# Designing a minibinder against a Coxiella outer membrane protein

The target is an outer membrane protein from Coxiella, and the sequence used may be just one domain of it. Its binding site is mostly helical, with a neighbouring loop and strand contributing at the edges.

Target sequence: MNPLYRQKILISALAILTLSFTACARKPAPPPPPFSVLRVTTPLTHARQKALAATLQSRGVQMIQQGSRLQLILPVNRFFLPQTTTVKEKHIETLRLIALYLHNYKRTHIVHYPIKVYAFSGTVHSRRYRDYESNQYAQVIGSFLWNHGFSPAQLSVVGFGAKHPIASYRTPEGNAFNRRVMIQVN

Starting binder, 70 residues: VSEKFKIVLKWIIFYFLSKIKYVADQYDHLKEKGELNEKNLRHLIDQIIKSYKDFVKEVKELIKEEEAAQ

A model of the two together, with the target as the first chain:
């Protein structure tokens, strides 16, 4: 009996067996749809809402939650093109994901309207320029939200200039950190 | 009147006009959605009134600053 012939039969039988085993294996569950294909009002499971929070944080959104109070902080230097009120192209999707997150947040929490869209500038320029600049940042984010499922009446859109710092103005890092848009629920 | 007064007044006017433009953008959005109801229109009017009050306050403050500088 030819040993090479027996080996070829054995290898072929093993290949058939492995194919049969893989054909009998359980189908993996389909992956959930990516966030990019969801409408902003799409209901999310708790697990998907948590994954969305992690995605927002990886995209530069600071998120602070204390009970029903939610704060989202968007650094101006990160979200806007320098010296403009234009949102960076890559952050258009980030803002859409914020809207998706907020629409799902109100499904699990009592929301006391209006949602606050407050913006802040650094200490450069006059007070009147800082008030104007911060108001422009707030209006850009506010208009994005009422174009993405919120009513204008549900929003309070205010620029505060250099008021209410969250870091020292004495360092470049602190001054940059103070230049932000805050979205606050409750 | 000083050059400072003229420059600052232009910024005060520009800021007021930018807030009114923001109200107009909201009006257009609400009209497109068929949501120009009493509640939403009242909200727009309140923003106009607040914007005007803020404008008057800033002009009065600028006049005081100019008078104090003379």
């Amino acid at each position: 009996m030819n040993p090479l012939y027996r080996q070829k039969i054995l290898i072929s039988a093993l290949a058939i067996l492995t194919l049969s085993f893989t054909a009998c294996a359980r189908k993996p569950a389909p992956p959930p749809p990516p966030f990019s294909v969801l409408r902003v009002t799409t209901p999310l499971t708790h697990a998907r809402q948590k994954a969305l929070a992690a995605t927002l944080q990886s995209r530069g959104v600071q998120m602070i939650q204390q009970g029903s109070r939610l704060q989202l902080i968007l650094p101006v230097n990160r979200f806007f093109l320098p010296q403009t009120t234009t949102v960076k192209e890559k952050h258009i999707e980030t803002l859409r994901l914020i809207a998706l997150y907020l629409h799902n947040y109100k499904r699990t929490h009592i929301v006391h309207y209006p949602i606050k869209v407050y913006a802040f500038s650094g200490t450069v320029h006059s007070r009147r320029y800082r008030d104007y600049e911060s108001n422009q940042y707030a209006q850009v984010i506010g208009s994005f939200l009422w174009n993405h499922g919120f009513s204008p009446a549900q929003l309070s859109v205010v620029g505060f200039g250099a008021k209410h710092p969250i870091a020292s103005y004495r360092t470049p890092e602190g001054n940059a950190f103070n230049r932000r848009v805050m979205i606050q629920v409750n | 009147v000083s050059e400072k007064f003229k420059i600052v007044l232009k910024w005060i006017i520009f800021y007021f006009l930018s807030k009114i433009k923001y109200v107009a953008d909201q009006y257009d959005h609400l009209k497109e959605k068929g949501e120009l109801n009493e509640k939403n229109l009242r909200h727009l009017i309140d923003q106009i009134i607040k914007s005007y009050k803020d404008f008057v306050k800033e002009v009065k403050e600028l006049i005081k600053e100019e008078e104090a500088a003379q």

Binder helix 1 lies along the target from R128 and Y132 at one end to W146 and P152 at the other, while helix 2 reaches both ends of this stretch. Every structure and effect described here comes from computer prediction, not measurement. Each variant is made from, and compared with, the parent sequence, meaning the best design so far. All mutations are in the binder.

## 1. Position 14

What happens when F14→K replaces an aromatic ring in helix 1 with a flexible, charged side chain?

Predicted binding is greatly improved, and this variant becomes the parent sequence. Lysine packs against target Y132, as phenylalanine did. Elsewhere, binder W11 gains contact with target R128, and binder K19 forms a hydrogen bond to target N135. Lysine's long hydrocarbon stem can lie against a ring while its charged tip stays in water, which may let the helix settle more favorably.

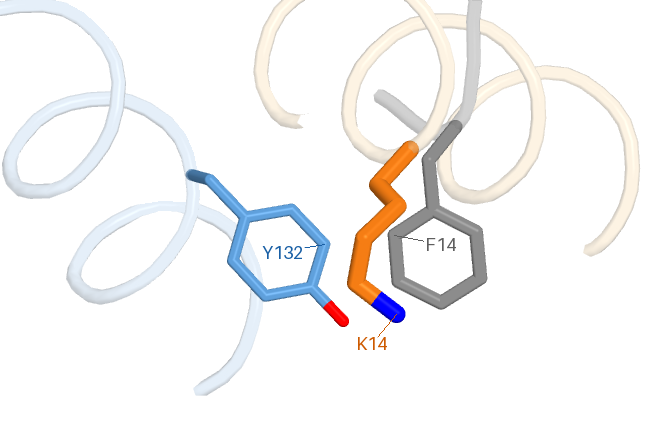
F14→K beside target Y132, with the old side chain in gray, the new one in orange and target residues in blue. Throughout, dashed lines are the polar contacts of just the one model drawn; the discussion ignores those that don't recur across predictions.

## 2. Position 48

Does I48→V, which trims a carbon from a side chain in helix 2, make a difference?

The variant ranks about the same, and the parent keeps I48. Neither residue makes steady contact with the target, and the binder appears to tolerate this conservative swap.

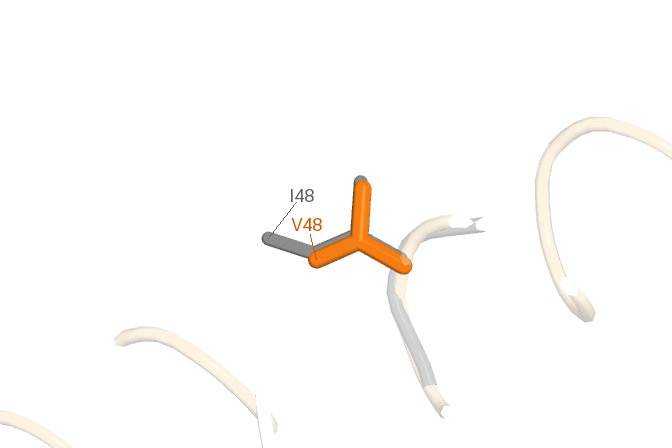
I48→V, with no target residue near enough to be drawn.

## 3. Position 11

How does the binder fare with W11→I in helix 1?

Predicted binding is essentially unchanged, so W11 stays. Tryptophan rests against target R128, Y129 and Y132, whereas isoleucine keeps R128 and Y129 but lets go of Y132. The pose shifts, and binder K19 loses its hydrogen bond to target N135. A smaller hydrophobic side chain seems to be enough here.

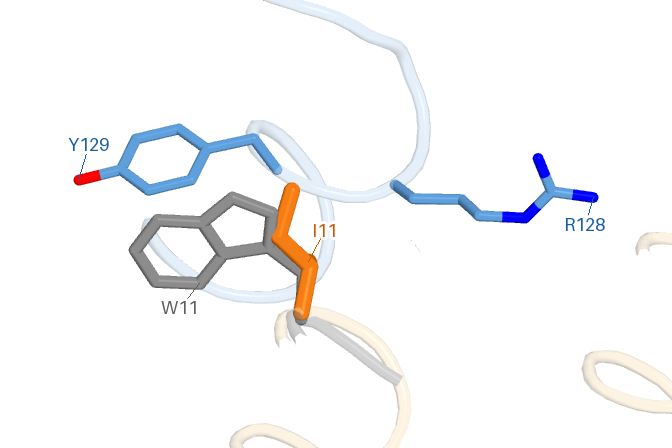
W11→I near target R128 and Y129, with the old binder superimposed on the new pose.

## 4. Position 30

What follows from L30→H, which puts a polar ring in helix 1?

This is a far poorer predicted binder, and it is dropped. In the parent, leucine sits against target P152, a nonpolar surface suited to an aliphatic partner. With histidine, the binder has no reliable placement on the target, so no new contacts can be described. Its polarity or flat shape may fit this spot badly.

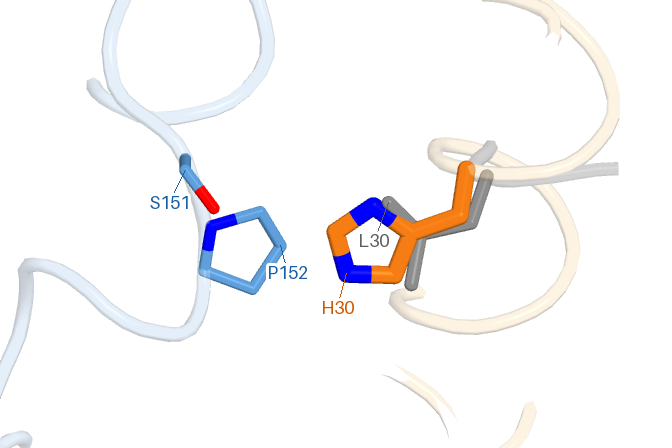
L30→H near target S151 and P152, with the variant overlaid on the earlier design's pose.

## 5. Position 14

What is the effect of K14→V, a short, branched replacement?

The variant ranks worse, so lysine remains. Valine still touches target Y132, but the pose moves, and both the contact of binder W11 with target R128 and the bond from binder K19 to target N135 disappear. Phenylalanine, lysine and valine all reach Y132, so that contact alone cannot explain their differences. Lysine's combination of length, flexibility and charge may be what counts.

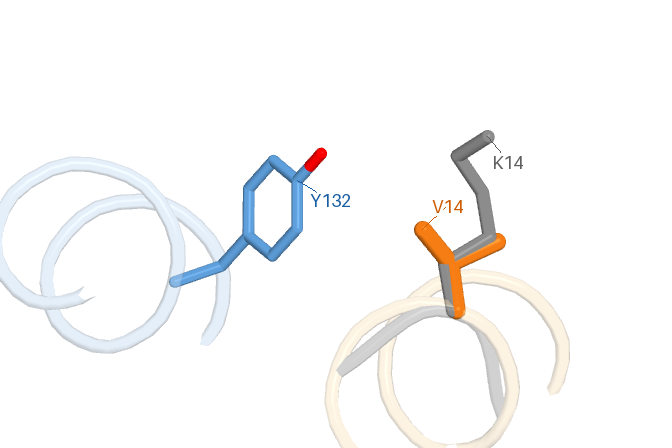
K14→V beside target Y132, with the old binder superimposed on the new pose.

## 6. Positions 15 and 29

Where does Y15→N/H29→N, exchanging two rings in helix 1 for small amides, leave the design?

Predicted binding is reduced, and neither mutation is kept. Binder Y15 packs against target D131, Y132 and N135, while N15 touches Y132 and hydrogen-bonds to N135. Binder N29 stays against target W146 but trades histidine's bond to the W146 backbone for one to target N147. Binder K33 picks up a bond to that backbone, and K19 loses its bond to N135.

The new polar contacts may not repay the lost packing, though the cost cannot be assigned to either mutation alone.

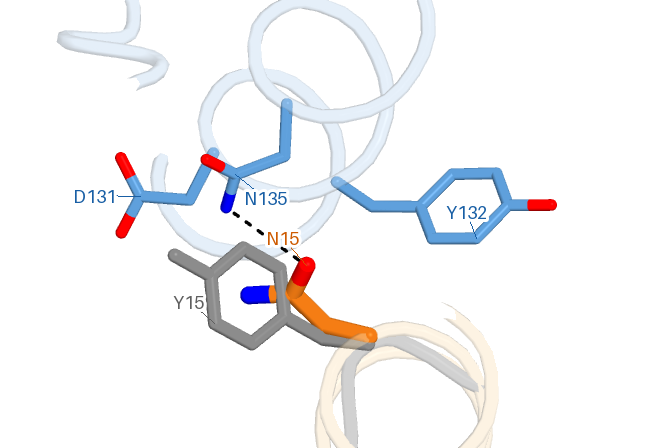
Y15→N among target D131, Y132 and N135.

## 7. Position 61

What does the charge reversal E61→K in helix 2 do?

It is expected to hurt badly, and the parent retains E61. The glutamate only grazes target R128, yet the lysine variant has no dependable modelled pose. Charges act over a distance, so a positive side chain near target R127 and R128 plausibly turns attraction into repulsion.

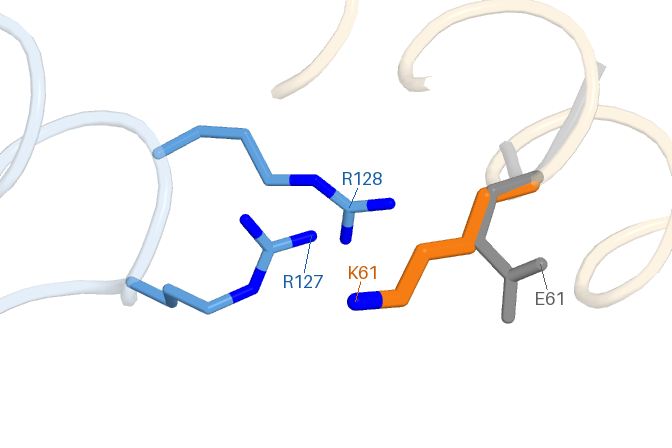
E61→K near target R127 and R128, with the variant overlaid on the earlier design's pose.

## 8. Position 18

How does S18→D, adding an acid midway along helix 1, compare with the parent?

It is expected to be a weaker binder and is set aside. Serine hydrogen-bonds to target Q136 and Q139, while aspartate bonds to target Y132 instead. Binder K14 gains a bond to Y132 and binder Y15 one to the target D131 backbone, but K19 loses its bond to N135 and binder Y22 loses contact with target V157. A small, neutral hydroxyl probably fits beside the glutamines better than a carboxylate, which is costly to shield from water.

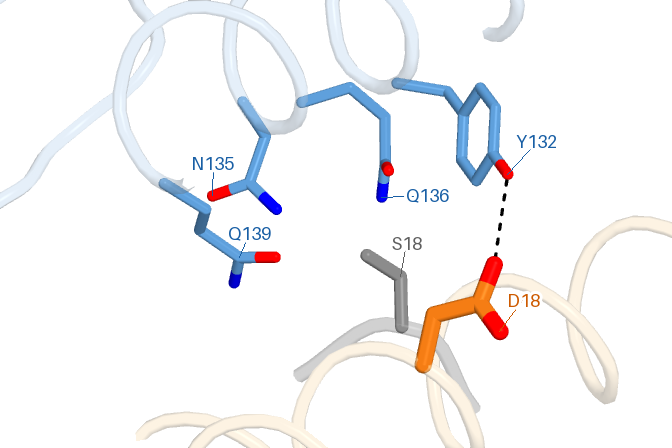
S18→D among target Y132, N135, Q136 and Q139.

## 9. Position 43

What comes of H43→F, swapping one ring for another in helix 2?

The result is a better predicted binder, which takes over as the parent sequence. Histidine hydrogen-bonds to the backbone of target P152 and touches target A153. Phenylalanine gives up the bond and packs against both residues. Proline and alanine offer a nonpolar surface, and covering it with a nonpolar ring seems to be worth more than the hydrogen bond.

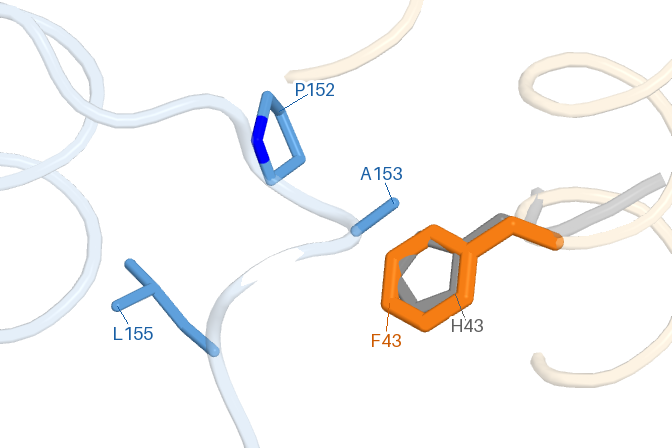
H43→F next to target P152, A153 and L155.

## 10. Positions 25 and 43

What happens with D25→T/F43→Y, one mutation in each helix?

The pair ranks far worse and is discarded. In the parent, binder D25 lies against target W146, and F43 covers target P152 and A153. The variant cannot be placed on the target with confidence. Tyrosine's hydroxyl might be awkward to accommodate, or branched threonine might disturb helix 1, but neither mutation is tested alone.

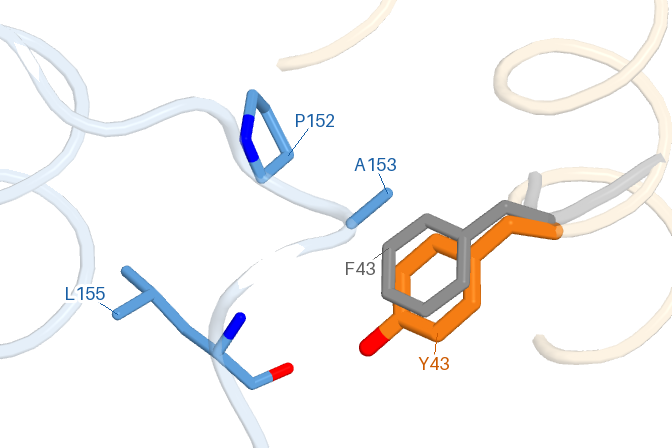
F43→Y near target P152, A153 and L155, with the variant overlaid on the earlier design's pose.

## 11. Position 68

Does A68→E, near the binder's C-terminus, change anything?

Predicted binding stays about level, and A68 is retained. Neither side chain engages the target consistently, so the added charge probably just faces solvent.

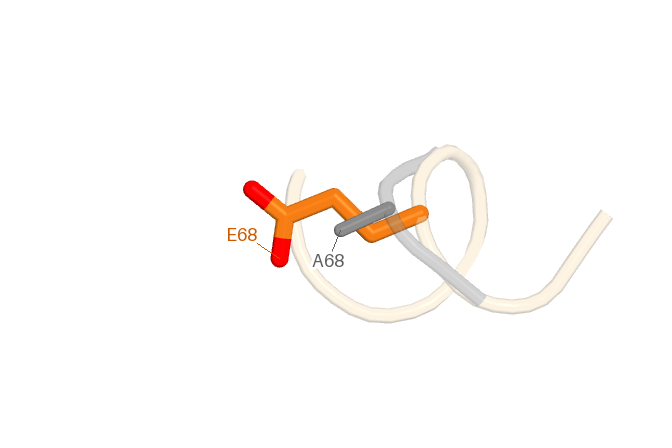
A68→E, with no target residue within drawing range.

## 12. Position 30

How does the design respond when L30→A shortens this side chain to a methyl group?

Predicted binding is sharply reduced, so leucine stays. As with histidine, no trustworthy pose emerges. Alanine is nonpolar and favors helices, but it is probably too short to replace leucine against target P152. Together, the two variants suggest that this position needs both bulk and nonpolar character.

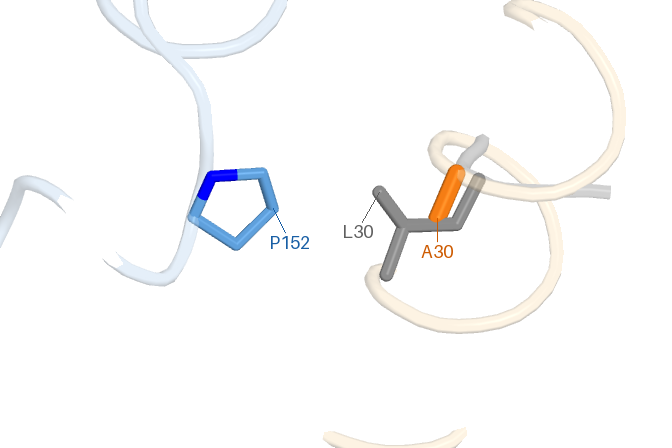
L30→A near target P152, with the variant overlaid on the earlier design's pose.

## 13. Position 62

What does a larger hydrophobic side chain, L62→F, do in helix 2?

It makes little difference to the ranking and is not adopted. Leucine and phenylalanine each only brush target R128, so the ring appears to find no extra surface to cover.

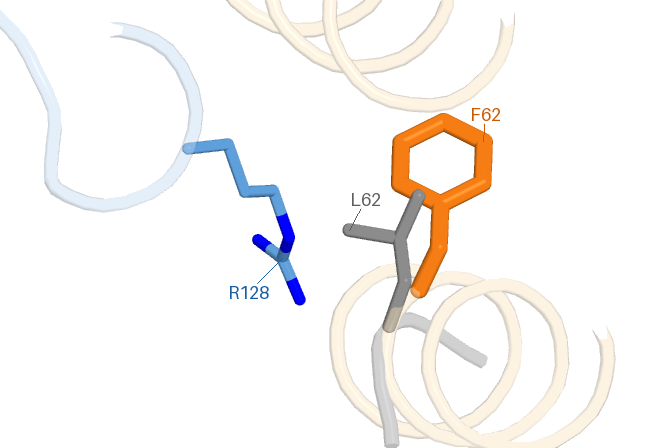
L62→F near target R128.

## 14. Positions 29 and 61

What is the outcome of H29→L/E61→Q?

The variant is expected to be a much weaker binder, and the parent stands. Binder H29 bonds to the target W146 backbone and packs against W146 and P152, while E61, in the current parent, forms a salt bridge with target R127. The variant's pose is too uncertain to read. Leucine's side chain cannot make that hydrogen bond, and neutral glutamine cannot make a salt bridge, so either loss or both could be responsible.

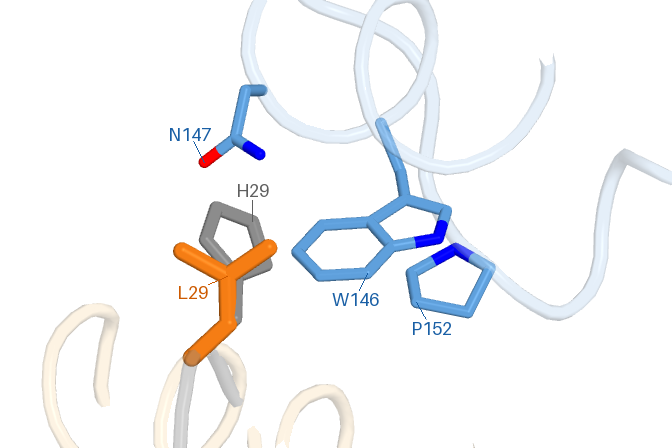
H29→L near target W146, N147 and P152, with the variant overlaid on the earlier design's pose.

## 15. Positions 8 and 15

How does V8→D/Y15→L, a pair of changes in helix 1, turn out?

It ranks better, and both mutations enter the parent sequence. Valine only packs against target R128. Aspartate keeps that contact while adding a salt bridge to R128 and a hydrogen bond to target S126. Leucine covers target D131, Y132 and N135, as tyrosine did.

Binder L62 now packs against R128, binder K4 comes close to that arginine's like charge, and K19 loses its bond to N135. The new charge pairing is an appealing explanation, but the two mutations are not separated.

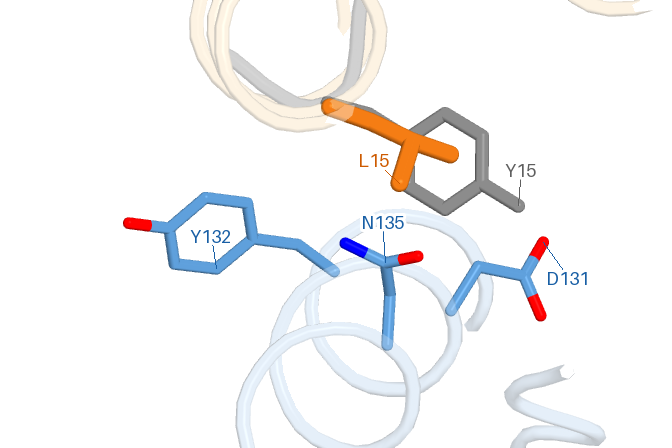
Y15→L among target D131, Y132 and N135.

## 16. Positions 4 and 61

What results from K4→M/E61→P, which removes a charge from each helix?

This combination is expected to hurt and is not carried forward. Methionine removes the positive charge near target R128 and makes no steady target contact. Proline loses glutamate's salt bridge to target R127, and binder L62 and E65 both lose hold of R128. Proline tends to disrupt helices, which could explain the neighbouring losses and outweigh any relief from removing K4, although neither effect is isolated.

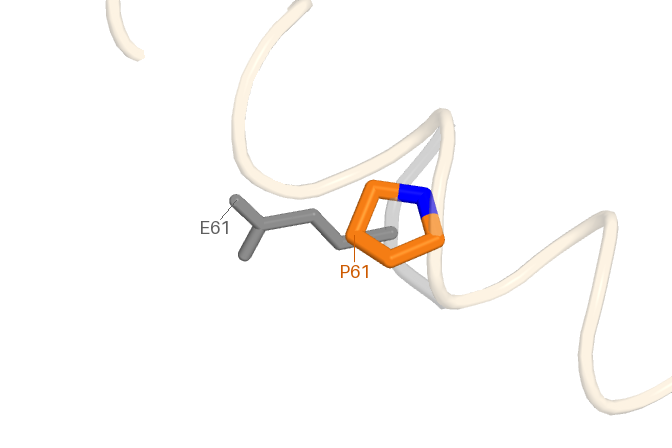
E61→P, with the old binder superimposed on the new pose and no target residue close enough to be drawn.

## What this target wants from a binder

The best design carries V8→D/F14→K/Y15→L/H43→F. It is a far better predicted binder than the start, with a confidently modelled interface.

Final sequence: VSEKFKIDLKWIIKLFLSKIKYVADQYDHLKEKGELNEKNLRFLIDQIIKSYKDFVKEVKELIKEEEAAQ

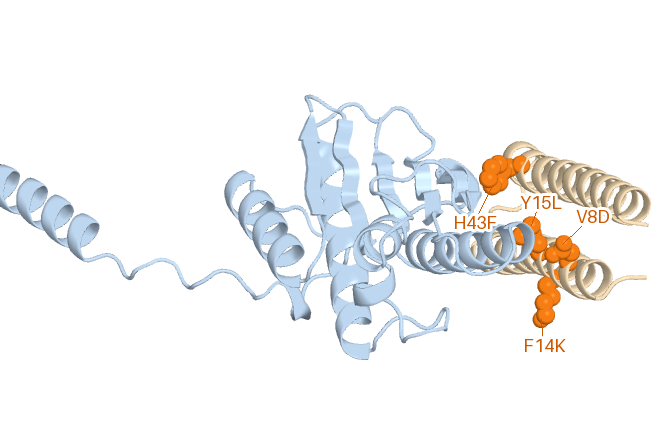
The whole final complex, with the target in pale blue, the binder in pale orange and side chains that differ from the start as orange spheres.

Around target R127 and R128, the predictions favor acidic partners, supplied by binder D8, E58, E61 and E65. Every variant that replaces E61 ranks worse, and a positive charge there is especially to be avoided.

Along the middle of the site, they favor lysine at binder position 14 against target Y132, and small, neutral S18 beside target Q136 and Q139. Hydrophobic side chains suit positions 11 and 15, though neither appears to need an aromatic ring.

At the other end, they favor nonpolar cover for target P152 and A153 from binder L30 and F43, and disfavor shrinking L30 or making it polar. Binder Y22, D25, Q26 and H29 surround target W146 and are reasonable to keep, though none is tested alone. The changes tried at positions 48, 62 and 68 offer little, and extra hydrogen bonds do not by themselves make a better predicted binder.